Side-chain swaps in a minibinder against a Rhizobiaceae AAA family ATPase

The surface covered by the binder was mostly one helix of the target, an AAA family ATPase from Rhizobiaceae, together with a nearby strand. Acidic and basic side chains surrounded an exposed leucine there, and the 64-residue binder lay across them with two helices. All structures and effects on binding below were computed, so they are plausible estimates rather than measurements.

Target sequence (possibly one domain of the protein): MIFVAGLSKSGKTHTLKAAIDGDVDVQHVIASDLLKSSGMSLHPKGIAQIEENQKVLLDRLLCIQVRPNIRLVIDGHFIIENGSNVVDVPEWFFDRLRPSSIIVVDDPSDAFTLRRRDTRFISSSDALVELRLRELDRGSHIARRLGVPLARVNSGDTAAMRSAIASAH

Starting binder: SPAEDRLRTIREIIRTLIRLMRRLARRRRRADRGHPGEDDPEARRRLERRIRFLMRLLRRLLRQ

A model of the two together, with the target as the first chain:
């Protein structure tokens, strides 16, 4: 199974959907949708709620059964923004999930900064560069920990995303 | 390419470091000029932590 990560509003889900459009052998699971359908808030009020959300998410993800010809792609994050605070998704989550490949979507453009302005997410230019780097760095750390390949894909690069998914099995 | 992505990331880190270090210098000059009661040592410590994070990441990238 492939874990695809990137910051909120980075164009991760759009780029992924465009890359897998019409591919009946891919099942795309959006972590935030799975949390919502499980009754969990996407605005956790502290570290304890963040941990609880990850436990619920993991249990739901491990219950997904796919036939051997179906490639499961999980759409999620390596860091969680909680107001101005940033919390790493814990290592135990990835140790238990056991992705076979990691893809990190990045968007260095000014357009990404503008997309974040009217949201609850951090939107100052300097802080946003740091968040992008934290997401990528956390992804690199987890990939090394699990011994799995990591690919970096720019937002909107459908061909690069398609190639990264194909290379991941 | 991975080499082009690495160089772009290095440039972004350096630009951001320069901006943060200028902000830290401005905060230090304000603190030195007086005691306005609005000195926010927590904001200064956050700025210092951000600089340290970027420096660690830069050192790792330059080693590769």
């Amino acid at each position: 199974m492939i874990f695809v990560a990137g910051l909120s509003k980075s164009g991760k889900t759009h780029t992924l959907k465009a890359a897998i459009d019409g591919d009946v052998d891919v099942q795309h699971v959006i972590a935030s949708d799975l949390l919502k359908s499980s009754g969990m808030s996407l605005h956790p009020k502290g570290i304890a709620q963040i941990e609880e959300n990850q436990k619920v998410l993991l249990d739901r993800l491990l219950c997904i059964q796919v036939r051997p010809n179906i490639r499961l792609v999980i759409d999620g994050h390596f860091i969680i923004e909680n107001g101005s605070n940033v919390v790493d998704v814990p290592e135990w989550f990835f140790d238990r999930l056991r992705p076979s490949s990691i893809i990190v979507v990045d968007d260095p453009s000014d357009a990404f900064t503008l997309r974040r302005r009217d949201t609850r997410f951090i939107s100052s230019s300097d802080a946003l560069v740091e968040l992008r780097l934290r997401e990528l760095d956390r992804g690199s750390h987890i990939a090394r920990r699990l011994g799995v390949p990591l690919a970096r894909v720019n937002s909107g690069d459908t061909a690069a995303m398609r190639s990264a998914i194909a290379s991941a099995h | 390419s991975p080499a082009e992505d690495r160089l772009r990331t290095i440039r972004e880190i350096i630009r951001t470091l320069i901006r943060l270090m200028r902000r830290l210098a401005r905060r230090r000059r304000r603190a030195d000029r007086g005691h306005p009661g609005e000195d926010d040592p927590e904001a200064r410590r956050r700025l210092e932590r951000r600089i340290r994070f970027l420096m660690r990441l830069l050192r790792r990238l330059l080693r590769q």

On the binder's first helix, D5 and T9 met target R152, E12 paired with R132, I13 touched L133, and T16 and R19 met D126. On its second helix, R50 and L54 lay against target E130, F53 against R134 and L57 against L133, while R60 paired with D137. Each trial was made on the current lead, initially this design, and compared with it.

Trial 1. After L54I, the binder was predicted to hold the target more loosely than the current lead did. L54, on the second helix, had rested against target E130, and the variant could not be placed reliably. Isoleucine branches closer to the backbone than leucine, which may have shortened its reach. The swap was dropped.

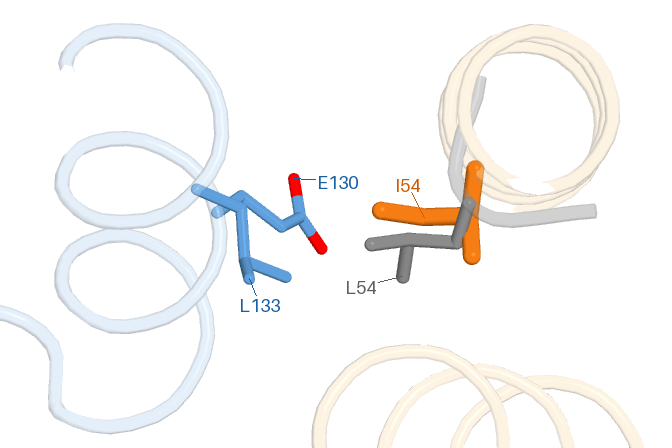
L54I beside target E130 and L133, with the old side chain in gray, the new one in orange and target residues in blue. Here and below, any dashes link polar atoms that lie close in one sampled model; the discussion ignores those that don't recur across predictions.

Trial 2. Adding F53S was expected to weaken binding, and it was not kept. The ring of F53, also on the second helix, had leaned on target R134, while the serine variant's position was uncertain. A small polar group probably could not replace the broad surface that a ring offers to an arginine side chain.

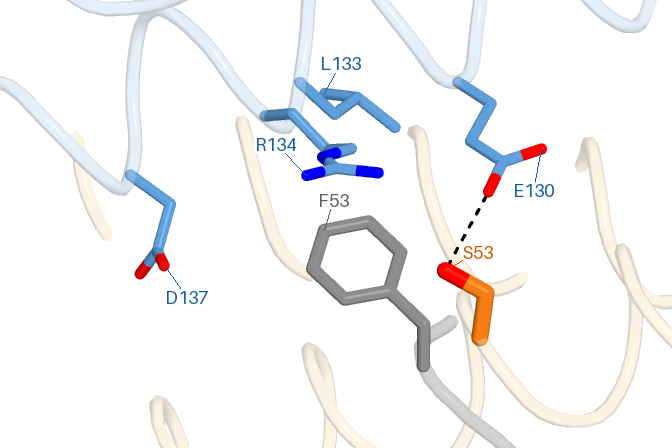
F53S with target E130, L133, R134 and D137.

Trial 3. The L54H variant was a drop, with far weaker predicted binding. Leucine's contact with target E130 gave way to no dependable binding arrangement. Histidine carries polar ring nitrogens, and covering them without suitable hydrogen-bond partners may have been costly.

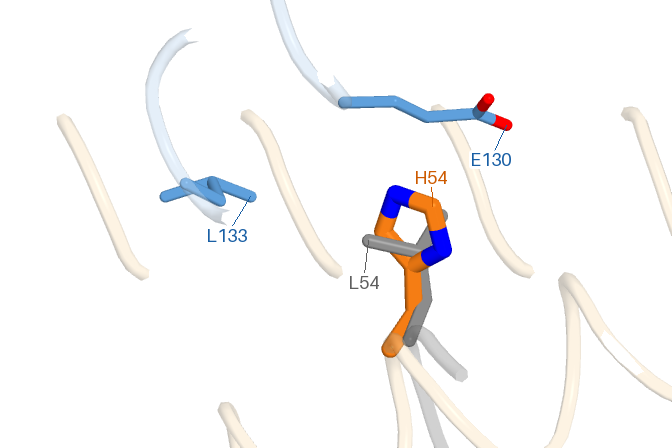
L54H near target E130 and L133.

Trial 4. With D5L+E12D+R23I, all on the first helix, the modelled hold was looser than the current lead's. Binder D5 had touched target R152, E12 had formed a salt bridge with R132, and R23 had grazed D126. The variant's placement was unresolved. Removing two charges and shortening a third could have disturbed these polar pairings, but no single swap could be blamed. None was retained.

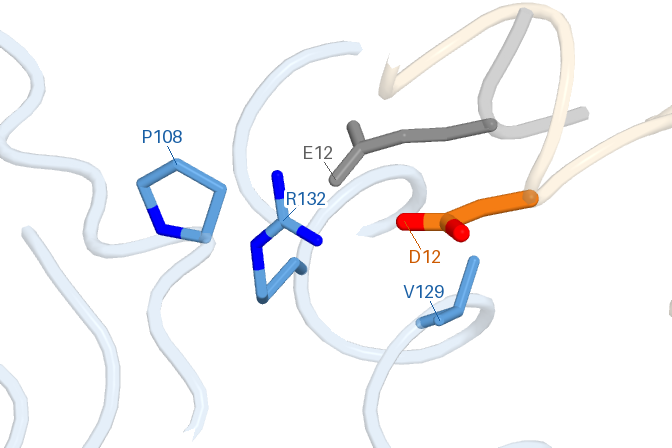
E12D with target P108, V129 and R132.

Trial 5. Introducing F53W was predicted to make binding far tighter, and this variant became the current lead. Phenylalanine had contacted target R134, whereas tryptophan covered L133 as well. The larger ring system presumably buried more nonpolar surface, in keeping with the loss seen for serine. The gain came despite binder E12 now lying near the like-charged target D106.

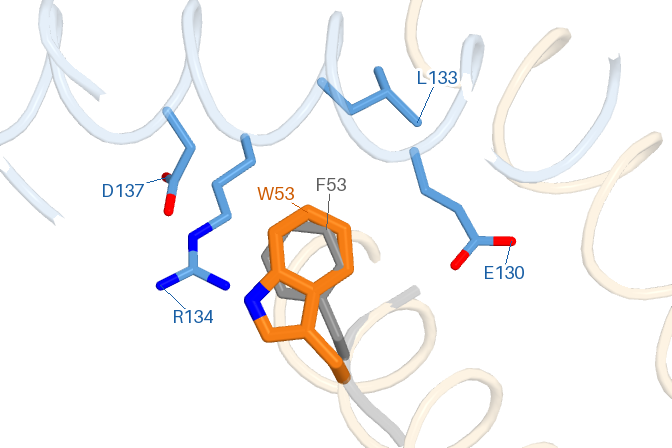
F53W alongside target E130, L133, R134 and D137.

Trial 6. The E4A+I51M+L54F variant was a keeper, computed to bind better, and all three swaps were carried forward. Binder positions 4 and 51 had no steady target contact before or after. At 54, leucine had met target E130, while phenylalanine also reached V129 and L133. On the first helix, T9 gained contact with target L133, E12 with V129 and L20 with D126. Binder E12 no longer sat near D106, and L57 lost a contact with D137. The new ring was the likeliest contributor, although this trial alone did not isolate it.

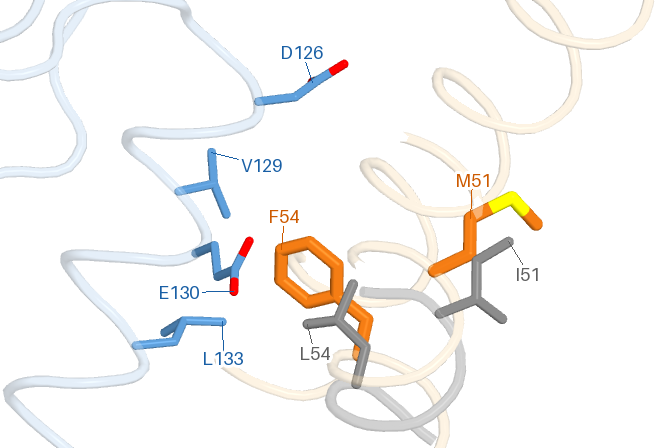
L54F and I51M with target D126, V129, E130 and L133.

Trial 7. After E12A+L20R+L57E, the binder was predicted to hold on far more loosely. Binder E12 had touched target V129 and paired with R132, L20 had rested on D126, and L57 on L133. No reliable complex emerged for the variant. Losing a salt bridge and putting charges at two nonpolar contacts were all plausible costs, but they could not be separated. The set was discarded.

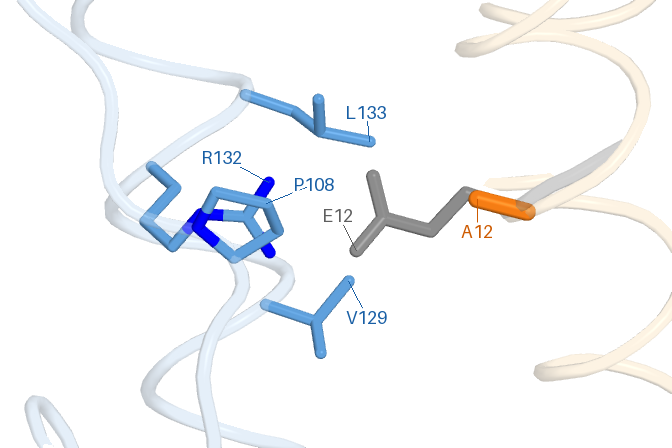
E12A, laid onto the earlier design's pose, with target P108, V129, R132 and L133.

Trial 8. Adding F54V was expected to make binding far weaker. Phenylalanine had spanned target V129, E130 and L133, but valine reached only E130. The first-helix contacts of T9 with target L133, E12 with V129 and L20 with D126 also disappeared. New contacts from binder T16 to E130, R19 to D126 and L57 to D137 evidently did not compensate. Valine seemed too short to fill the site, and F54 stayed.

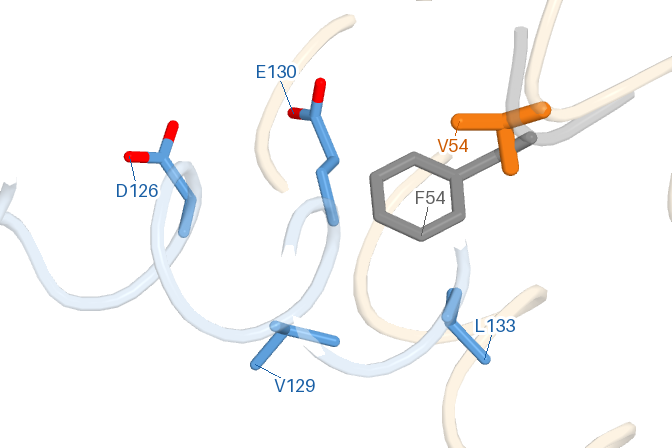
F54V facing target D126, V129, E130 and L133.

Trial 9. The F54L variant was a drop, predicted to bind worse. Leucine kept the contact with target E130 but gave up V129 and L133. Binder T9 and I13 also lost L133, and R50 lost D126, while L57 regained D137. Because this reversed only one swap from trial 6, it showed that phenylalanine itself improved the prediction, probably by covering the nonpolar patch formed by V129 and L133.

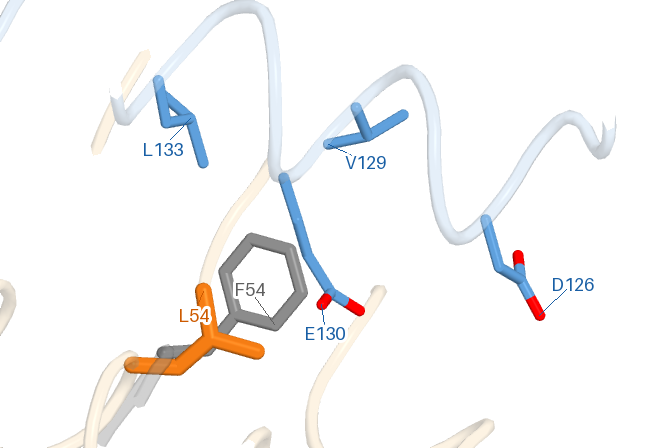
F54L with target D126, V129, E130 and L133.

Trial 10. After F54Y, the modelled grip was far looser than the current lead's, so the swap was rejected. Phenylalanine had fitted against target V129, E130 and L133, yet the tyrosine variant had no trustworthy placement. Its added hydroxyl may have been crowded or buried without a partner. Together with histidine, this suggested that a ring suited the site only if it was wholly nonpolar.

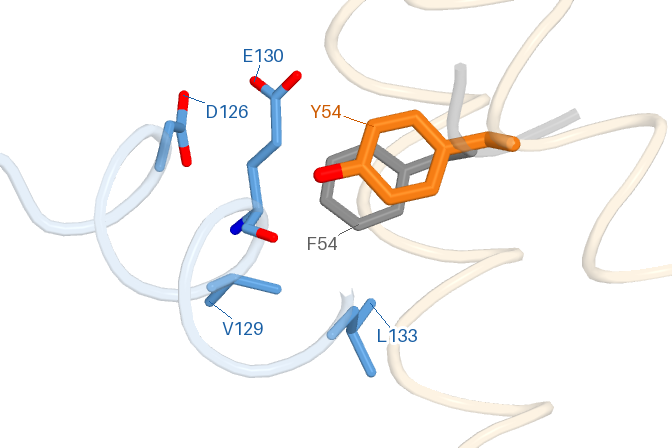
F54Y next to target D126, V129, E130 and L133.

Trial 11. Putting in R60F was predicted to weaken binding greatly. R60, near the end of the second helix, had formed a salt bridge with target D137, and the variant's position was left uncertain. Phenylalanine offers a carboxylate neither a positive charge nor a conventional hydrogen bond, which likely accounted for the loss. Arginine was retained.

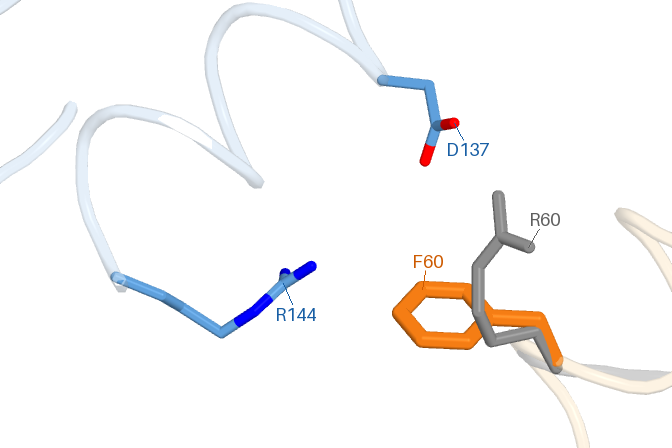
R60F, laid onto the earlier design's pose, with target D137 and R144.

Trial 12. The R50M variant was a keeper, with better predicted binding, and became the current lead. On the second helix, R50 had touched target D126, A127 and E130 and formed a salt bridge with E130. Methionine kept only the contact with A127. The shrinking contacts did not explain the gain. Possibly a neutral side chain suited the small, nonpolar alanine and avoided the cost of stripping water from a charge.

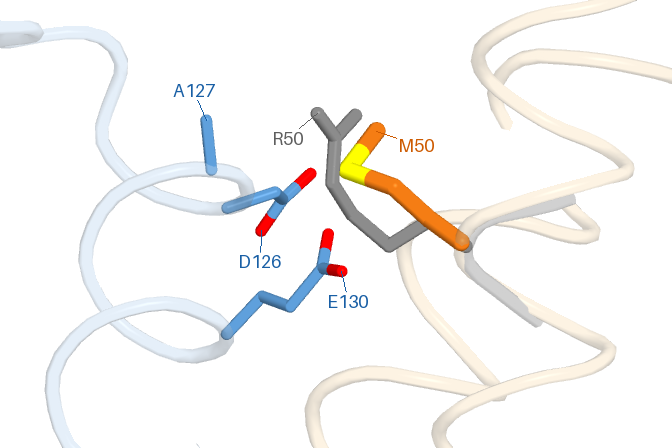
R50M near target D126, A127 and E130.

Trial 13. After D32A, the binder was predicted to hold on about as tightly as the current lead did. This position, late in the first helix, had no steady target contact with either side chain, so its charge apparently mattered little. The swap was not carried forward.

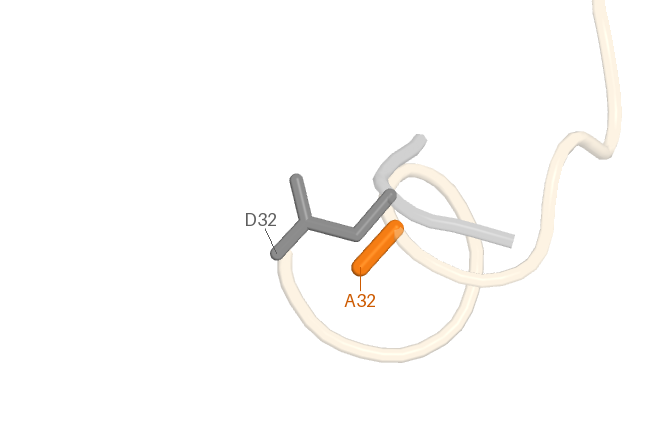
D32A, with no target residue close enough to be drawn.

Trial 14. Adding A3E was expected to leave binding about the same. Neither alanine nor glutamate at the start of the first helix engaged the target consistently, so the new charge presumably faced solvent. The current lead was unchanged.

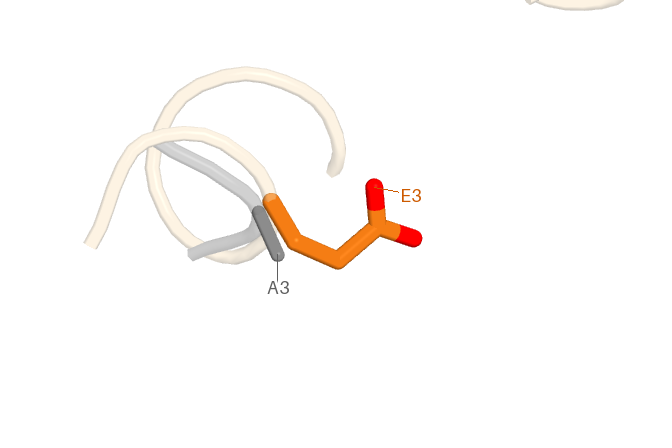
A3E, which had no target residue near enough to show.

Trial 15. The W53F+F54L+L57Y variant was a drop, computed to bind worse. Binder W53 had by now been contacting target E130, L133 and R134; phenylalanine kept these and added D137. Y57 likewise added D137 to leucine's contact with L133, while binder T16 gained V129 and M50 gained E130. However, L54 only brushed E130 and L133, where F54 had lain against both and V129. Trials 5 and 9 pointed to the smaller side chains at 53 and 54 as the likely cost, despite the added contacts.

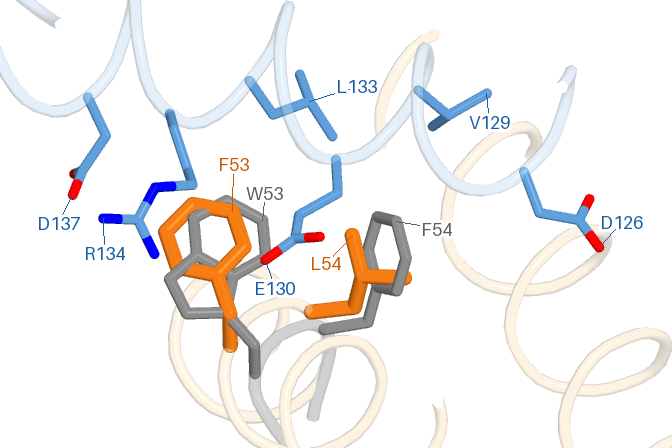
W53F and F54L with target D126, V129, E130, L133, R134 and D137.

Trial 16. With L57W, the predicted hold was far looser than the current lead's. Leucine had sat against target L133, and the tryptophan variant could not be positioned with any certainty. Its double ring may have been too bulky one helical turn from binder W53 and F54. L57 remained.

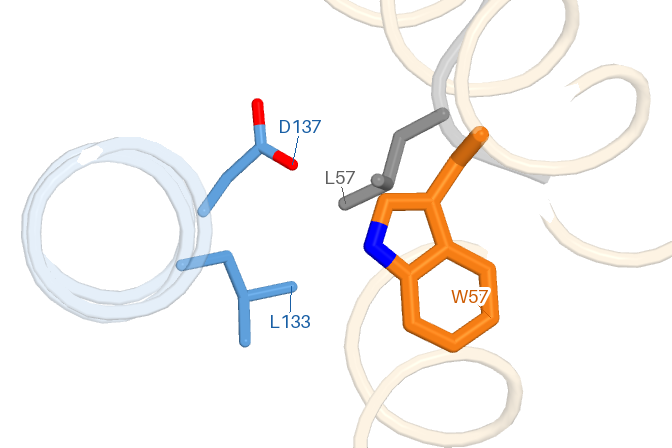
L57W, laid onto the earlier design's pose, with target L133 and D137.

Trial 17. Adding H35G+D40S+L57Y was expected to make little difference to binding. Binder positions 35 and 40, in the loop between the helices, had no steady target contact before or after. Tyrosine kept leucine's contact with target L133 and reached D137. Binder T16 gained V129, but F54 lost L133, so the changes may have offset one another. A single ring appeared tolerable at 57, at least alongside these loop swaps. The set was not adopted.

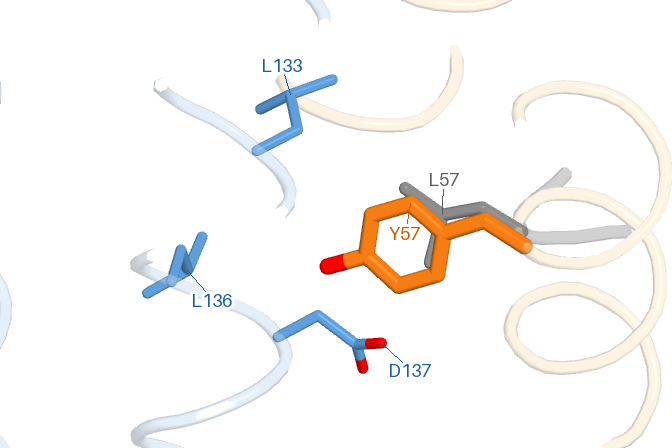
L57Y beside target L133, L136 and D137.

The best design overall came from trial 12 and carried E4A+R50M+I51M+F53W+L54F. It was predicted to bind far better than the starting design, with a confidently modelled interface.

Final binder: SPAADRLRTIREIIRTLIRLMRRLARRRRRADRGHPGEDDPEARRRLERMMRWFMRLLRRLLRQ

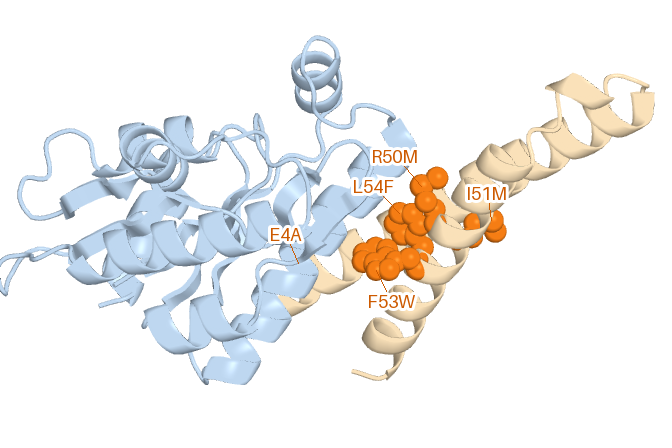
The whole final complex, with the target in pale blue, the binder in pale orange and side chains that differ from the start as orange spheres.

For this target, the predictions favored a nonpolar center built around its L133. Tryptophan at binder position 53 covered target E130, L133 and R134, and phenylalanine at 54 covered V129, E130 and L133. Binder T9, I13 and L57 completed the cover of L133. At 50, methionine against target A127 was preferred to arginine, even at the price of a salt bridge.

Around that center, the predictions favored keeping complementary charges, most clearly binder R60 opposite target D137. The final model also paired binder E12 with R132, R19 and R23 with D126, and R49 with E130, while T9 hydrogen-bonded to R152. Those pairings were never tested singly.

The predictions argued against smaller side chains at 53, aliphatic residues or polar rings at 54, tryptophan at 57 and phenylalanine at 60. Swaps at 3 and 32, away from the interface, offered no expected gain. What this surface appeared to want was close-fitting aromatic side chains at 53 and 54, bordered by polar partners for its charged residues.